# Nanobody variants against an LpdD-like protein from Paenibacillus

The target is an LpdD-like chaperone-like domain-containing protein from Paenibacillus, or possibly one domain of it.

Target sequence: MNPEEIELTAMPVGCDLLLVISGGVRHIGAASTAYLNGERVEVQTSAVPHHKEHTISEDICIRVAEALNRTVTVVMGIHYDDLTKEGIKEVVEIVNNKVIQYLAQQM

Starting nanobody sequence: QLQLVESGGGLVQAGGSLRLSCTASGSAYKMGWFRQGPGKEREFVAVILIRRGVTYYVDSVKGRFTISRDNAKNTLYLQMNSLKSEDTAVYYCAAATDPREKMAYWGKGTRVTVSS

The site is largely helical. It includes target residues R63, E66 and A67, the adjoining loop residue N69, a nearby patch around L36 and E39, and the C-terminal stretch ending at M107. In the starting design, binder residues K30, F34, F44, V47, K102 and M103 surround target M107.

All structures and binding effects described here are computed predictions, not laboratory measurements. Numbering is sequential along each chain and follows no antibody scheme. Each trial mutates the binder and is compared with the baseline, the best design up to that point.

## Trial 1: E101Y

With E101Y, in the binder's CDR3 loop, predicted binding is weaker. The glutamate only grazes target Q106, yet the tyrosine variant cannot be placed confidently on the target. So slight a contact does not explain the loss.

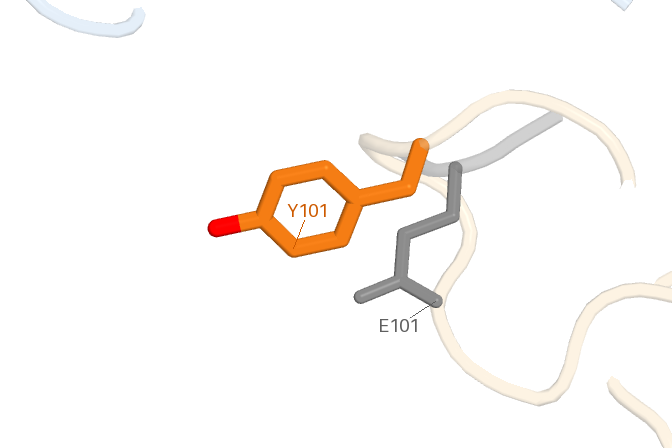
E101Y, with the old side chain in gray and the new in orange; target residues, blue in close-ups, are too distant to appear here. Dashes in these pictures mark polar contacts in a single prediction; some don't hold up in repeat predictions, and the text doesn't count them.

## Trial 2: K102A

K102A, also in CDR3, scores below the baseline. The lysine hydrogen bonds to the backbone of target Q105 and lies against Q106 and M107. The variant has no reliable pose, plausibly because alanine has neither the reach nor the polar tip of lysine.

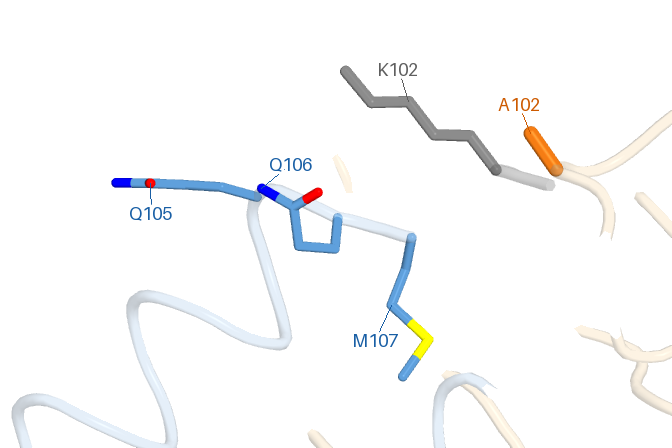
K102A beside target Q105, Q106 and M107.

## Trial 3: V47Y

The framework mutation V47Y is disfavored by the calculation. Valine is part of the cluster around target M107, and with tyrosine the binding mode becomes uncertain. The larger ring may crowd the space that holds the methionine.

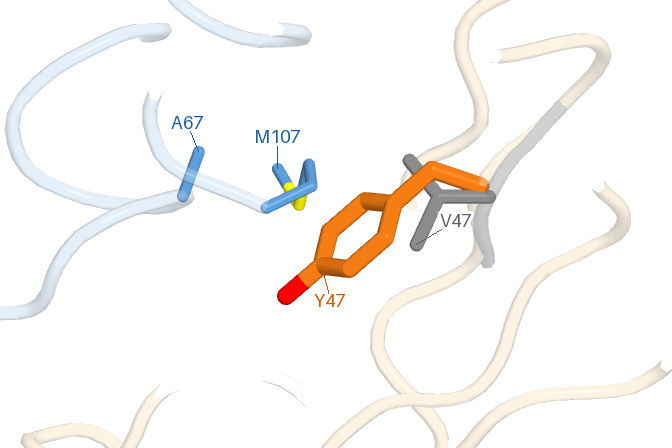
V47Y laid onto the baseline pose, with target A67 and M107.

## Trial 4: P99H

P99H in CDR3 brings a predicted loss. Proline rests against target N69, whereas the histidine variant yields no dependable complex. An imidazole ring may be too bulky this close to the target loop.

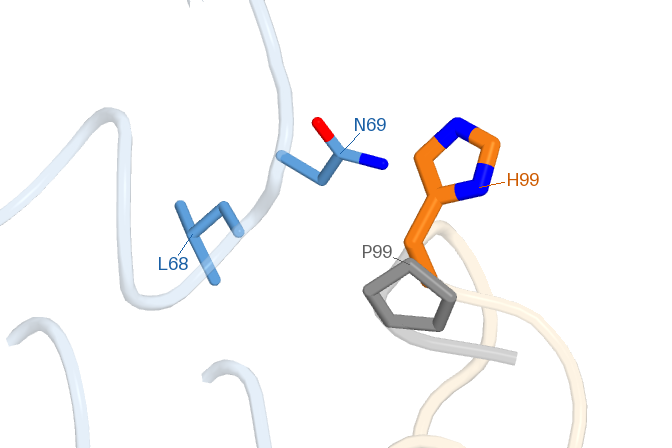
P99H near target L68 and N69.

## Trial 5: K102T

The K102T variant is expected to be a weaker binder. The lysine's contacts with target Q105 through M107 give way to an uncertain pose. Threonine can form hydrogen bonds, but its short, branched side chain probably cannot span the same stretch.

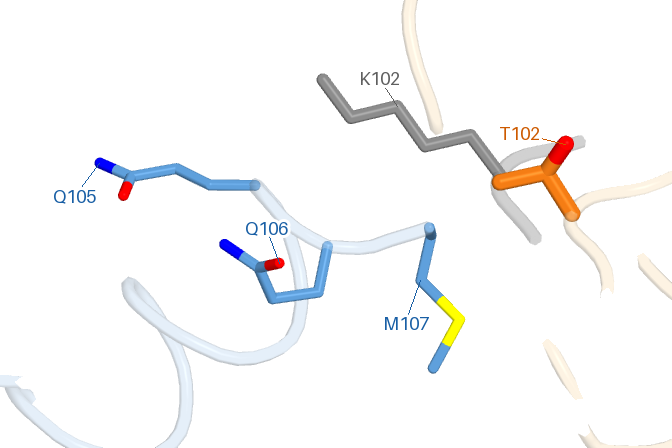
K102T with target Q105, Q106 and M107.

## Trial 6: R51L

R51L in CDR2 leaves predicted binding about the same, and the baseline keeps its arginine. Arginine lies against target E39 without a salt bridge, while leucine makes only marginal contact. Neither that packing nor the positive charge appears to contribute much.

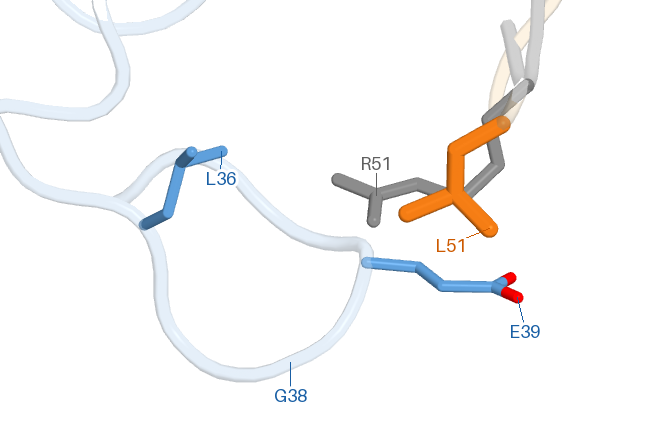
R51L alongside target L36, G38 and E39.

## Trial 7: R100V

Predicted binding is weaker with R100V. This CDR3 arginine hydrogen bonds to the backbone of target N69, and the valine variant has no well-defined placement. A short, nonpolar side chain seems poorly suited to the target loop's exposed polar groups.

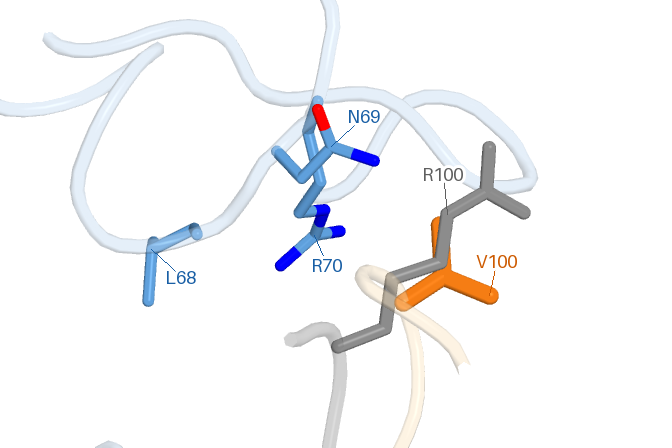
R100V next to target L68, N69 and R70.

## Trial 8: K102I

The calculation disfavors K102I. Isoleucine could in principle replace some of the lysine's packing against target Q106 and M107, but no trustworthy pose emerges. Hydrophobic bulk apparently does not substitute for a long, flexible, charged side chain.

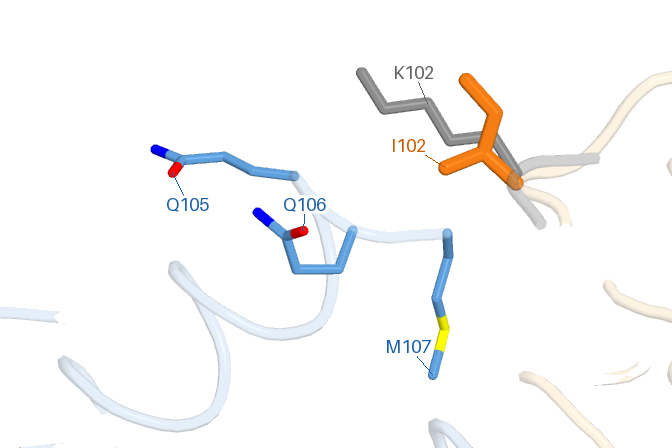
K102I and target Q105, Q106 and M107.

## Trial 9: P99S

P99S gives a predicted gain and enters the baseline. Serine keeps the proline's packing against target N69 and adds a hydrogen bond to it, while binder R100 now also packs against N69. Given the histidine result, a small polar residue seems to suit this asparagine. Removing proline may also let the loop adjust.

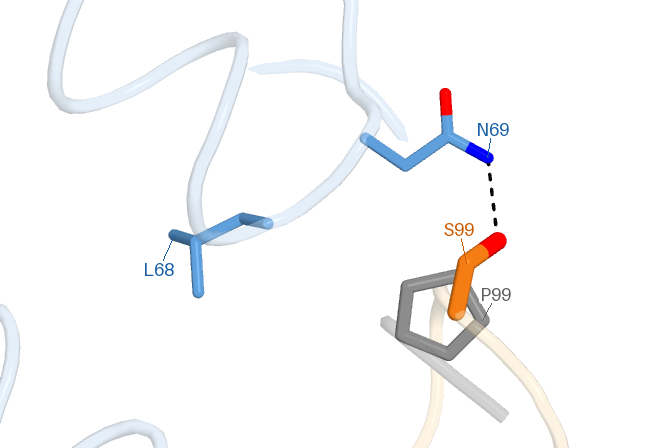
P99S beside target L68 and N69.

## Trial 10: R52F

R52F in CDR2 scores far below the baseline, which now carries P99S. The arginine packs against target E66, forms a salt bridge with it and hydrogen bonds to the backbone of target E39. Phenylalanine's side chain can make neither polar interaction, and the variant's pose is uncertain. This baseline may depend on arginine as a partner for the E66 carboxylate.

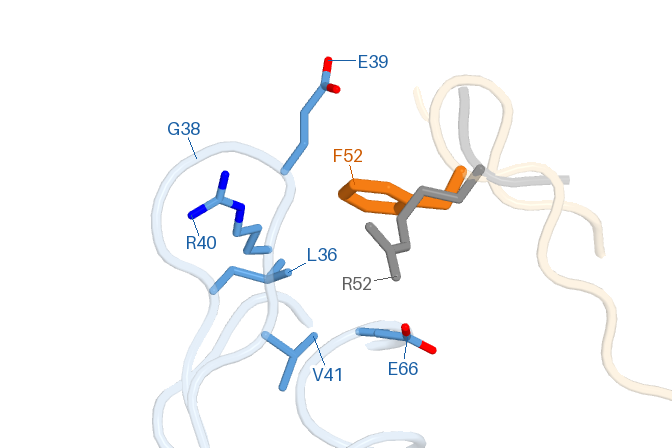
R52F among target L36, E39, V41 and E66.

## Trial 11: K102F

K102F produces a large predicted loss. In this baseline the lysine lies along target Q106 and M107, without the Q105 hydrogen bond, and the phenylalanine variant cannot be placed reliably. Aromatic rings often pair well with methionine, but here the lysine's flexibility or charge appears to matter more.

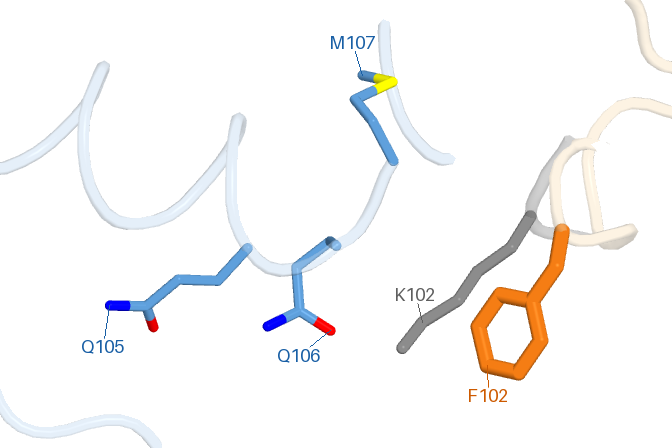
K102F laid onto the baseline pose, with target Q105, Q106 and M107.

## Trial 12: V54S

With V54S in CDR2, predicted binding is stronger, and the baseline becomes V54S+P99S. Valine only brushes target E66, whereas serine hydrogen bonds to it. Binder Y56 also gains a hydrogen bond to E66. The likely benefit is that the carboxylate now has hydroxyl donors beside it in place of a nonpolar neighbor.

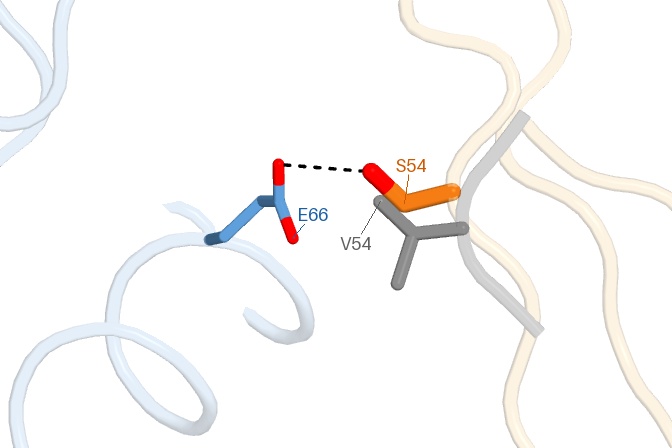
V54S next to target E66.

## Trial 13: Y56A

The Y56A variant is expected to be a much weaker binder. The tyrosine, just past the CDR2 loop, hydrogen bonds to target E66 and the backbone of R63, and rests on A67. Alanine removes both ring and hydroxyl, leaving no convincing pose, so their separate contributions cannot be told apart.

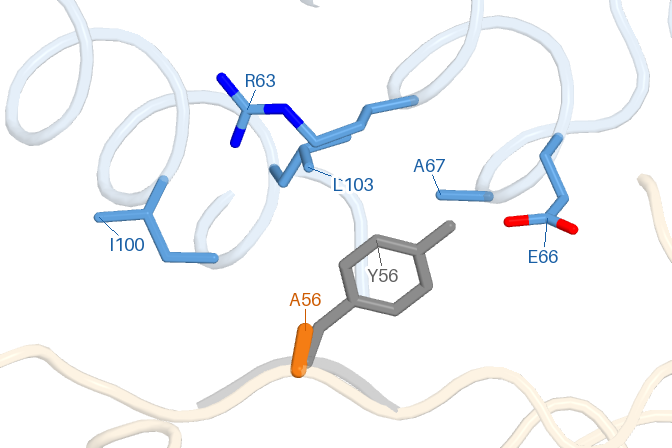
Y56A laid onto the baseline pose, with target R63, E66, A67, I100 and L103.

## Trial 14: R52F

R52F, this time made on V54S+P99S, is favored by the calculation and joins the baseline. The salt bridge to target E66 and the hydrogen bond to the E39 backbone disappear, and the ring packs against target L36 and E66.

Other contacts shift as well. Binder Y29 and K30 gain hydrogen bonds to the backbones of target E66 and A67, respectively, and binder L49 gains packing against A67. Binder Y56 loses both its hydrogen bonds and its contact with A67.

Only V54S separates this variant from that of trial 10, so the effect of R52F depends on position 54. A reasonable inference is that serine supplies E66 with a polar partner, freeing position 52 for hydrophobic packing.

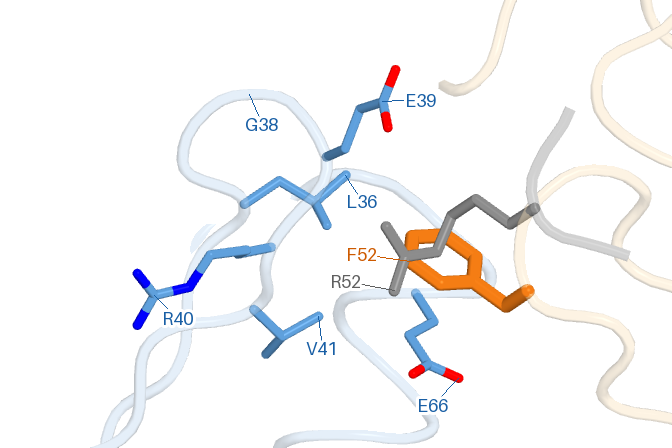
R52F with target L36, E39, V41 and E66.

## Trial 15: K30A

Predicted binding is far weaker with K30A, in CDR1. The lysine links two parts of the site, hydrogen bonding to the backbone of target A67 and packing against M107. Alanine makes no persistent contact. Binder F34 and F44 also lose touch with M107, and binder R100 stops packing against target N69, suggesting that the lysine helps seat the whole interface.

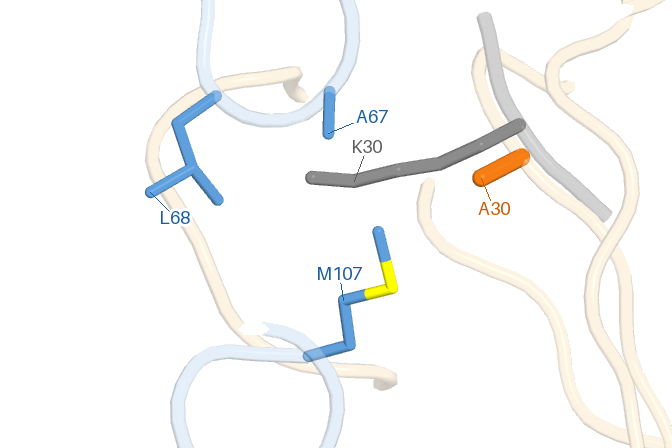
K30A near target A67, L68 and M107.

## Trial 16: S99T

S99T is strongly disfavored by the calculation. Threonine retains both the hydrogen bond and the packing with target N69, so the local contacts do not explain the result. Elsewhere, binder K30 loses its bond to the target A67 backbone, and binder M103 loses contact with target M107. The added methyl group may nudge the binder out of alignment.

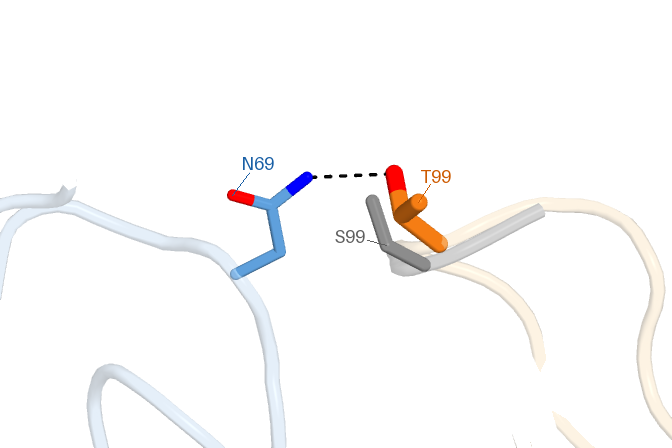
S99T beside target N69.

## Trial 17: F52Y

F52Y scores below the baseline. Tyrosine still lies against target E66 but lacks the phenylalanine's contact with L36. Its hydroxyl may be poorly accommodated near the leucine, displacing the ring.

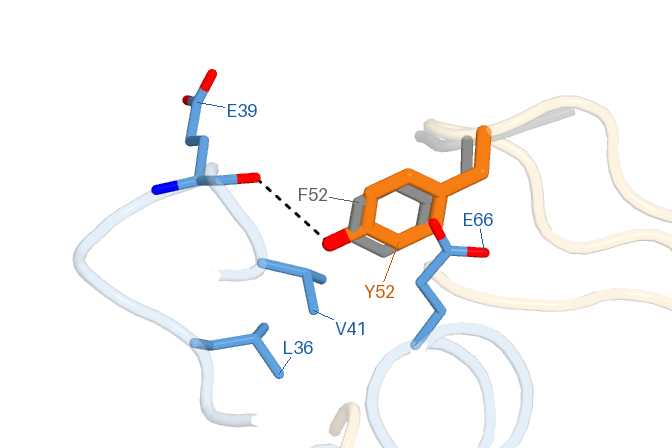
F52Y among target L36, E39, V41 and E66.

## Trial 18: R100L

R100L results in a large predicted loss. The arginine both packs against target N69 and hydrogen bonds to its backbone, while the leucine variant has no reliable binding mode. Together with the valine result, this suggests that the position needs arginine's length, its polar end or both.

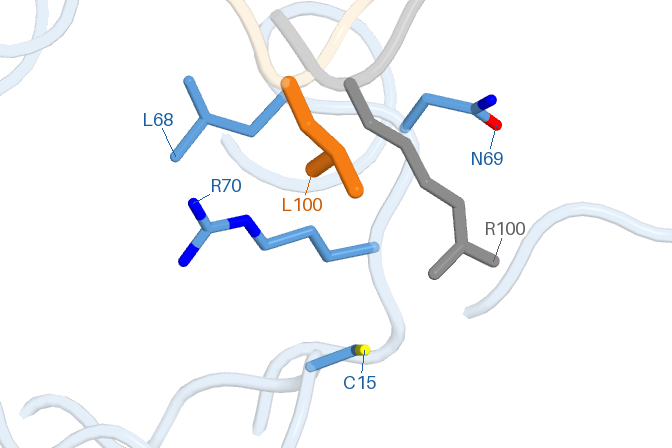
R100L with target C15, L68, N69 and R70.

## The best design and what the target favors

The best design is R52F+V54S+P99S. Its predicted binding is far stronger than that of the starting nanobody, and its interface is modelled with confidence.

Final sequence: QLQLVESGGGLVQAGGSLRLSCTASGSAYKMGWFRQGPGKEREFVAVILIRFGSTYYVDSVKGRFTISRDNAKNTLYLQMNSLKSEDTAVYYCAAATDSREKMAYWGKGTRVTVSS

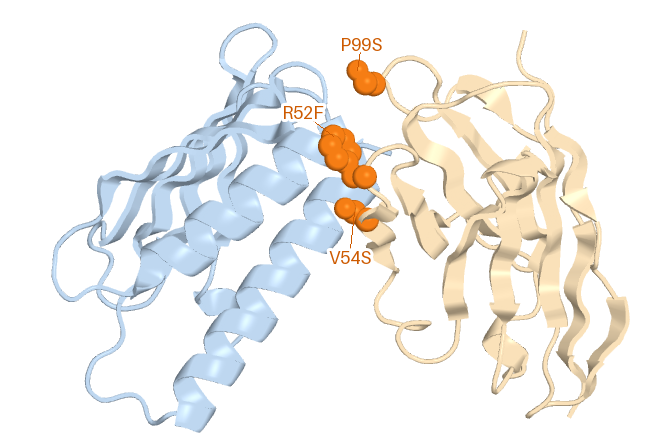
The whole final complex, with the target in pale blue, the binder in pale orange and the side chains that differ from the start as orange spheres.

Around target E66, the predictions favor a small hydrogen bond donor, serine, at binder position 54, together with phenylalanine at 52 reaching target L36. Phenylalanine is favored only with that serine present; with valine at 54, arginine scores far higher. Tyrosine at 52 is disfavored. So is cutting binder Y56 back to alanine, although that trial precedes the shift that leaves Y56 against target R63 and L103. Binder position 51 tolerates leucine in the starting design.

At target N69, the calculation prefers a small, unbranched polar residue at binder position 99 and a long, polar one at 100. Serine and arginine fill these roles. Histidine or threonine at 99, and valine or leucine at 100, bring predicted losses.

At target M107, the predictions favor keeping the enclosure formed by binder F34, F44, V47 and M103 and the two lysines, K30 and K102, each of which also hydrogen bonds to the target backbone. The changes to avoid here are enlarging V47 to tyrosine, shortening K30 to alanine, and replacing K102 with a short or hydrophobic side chain.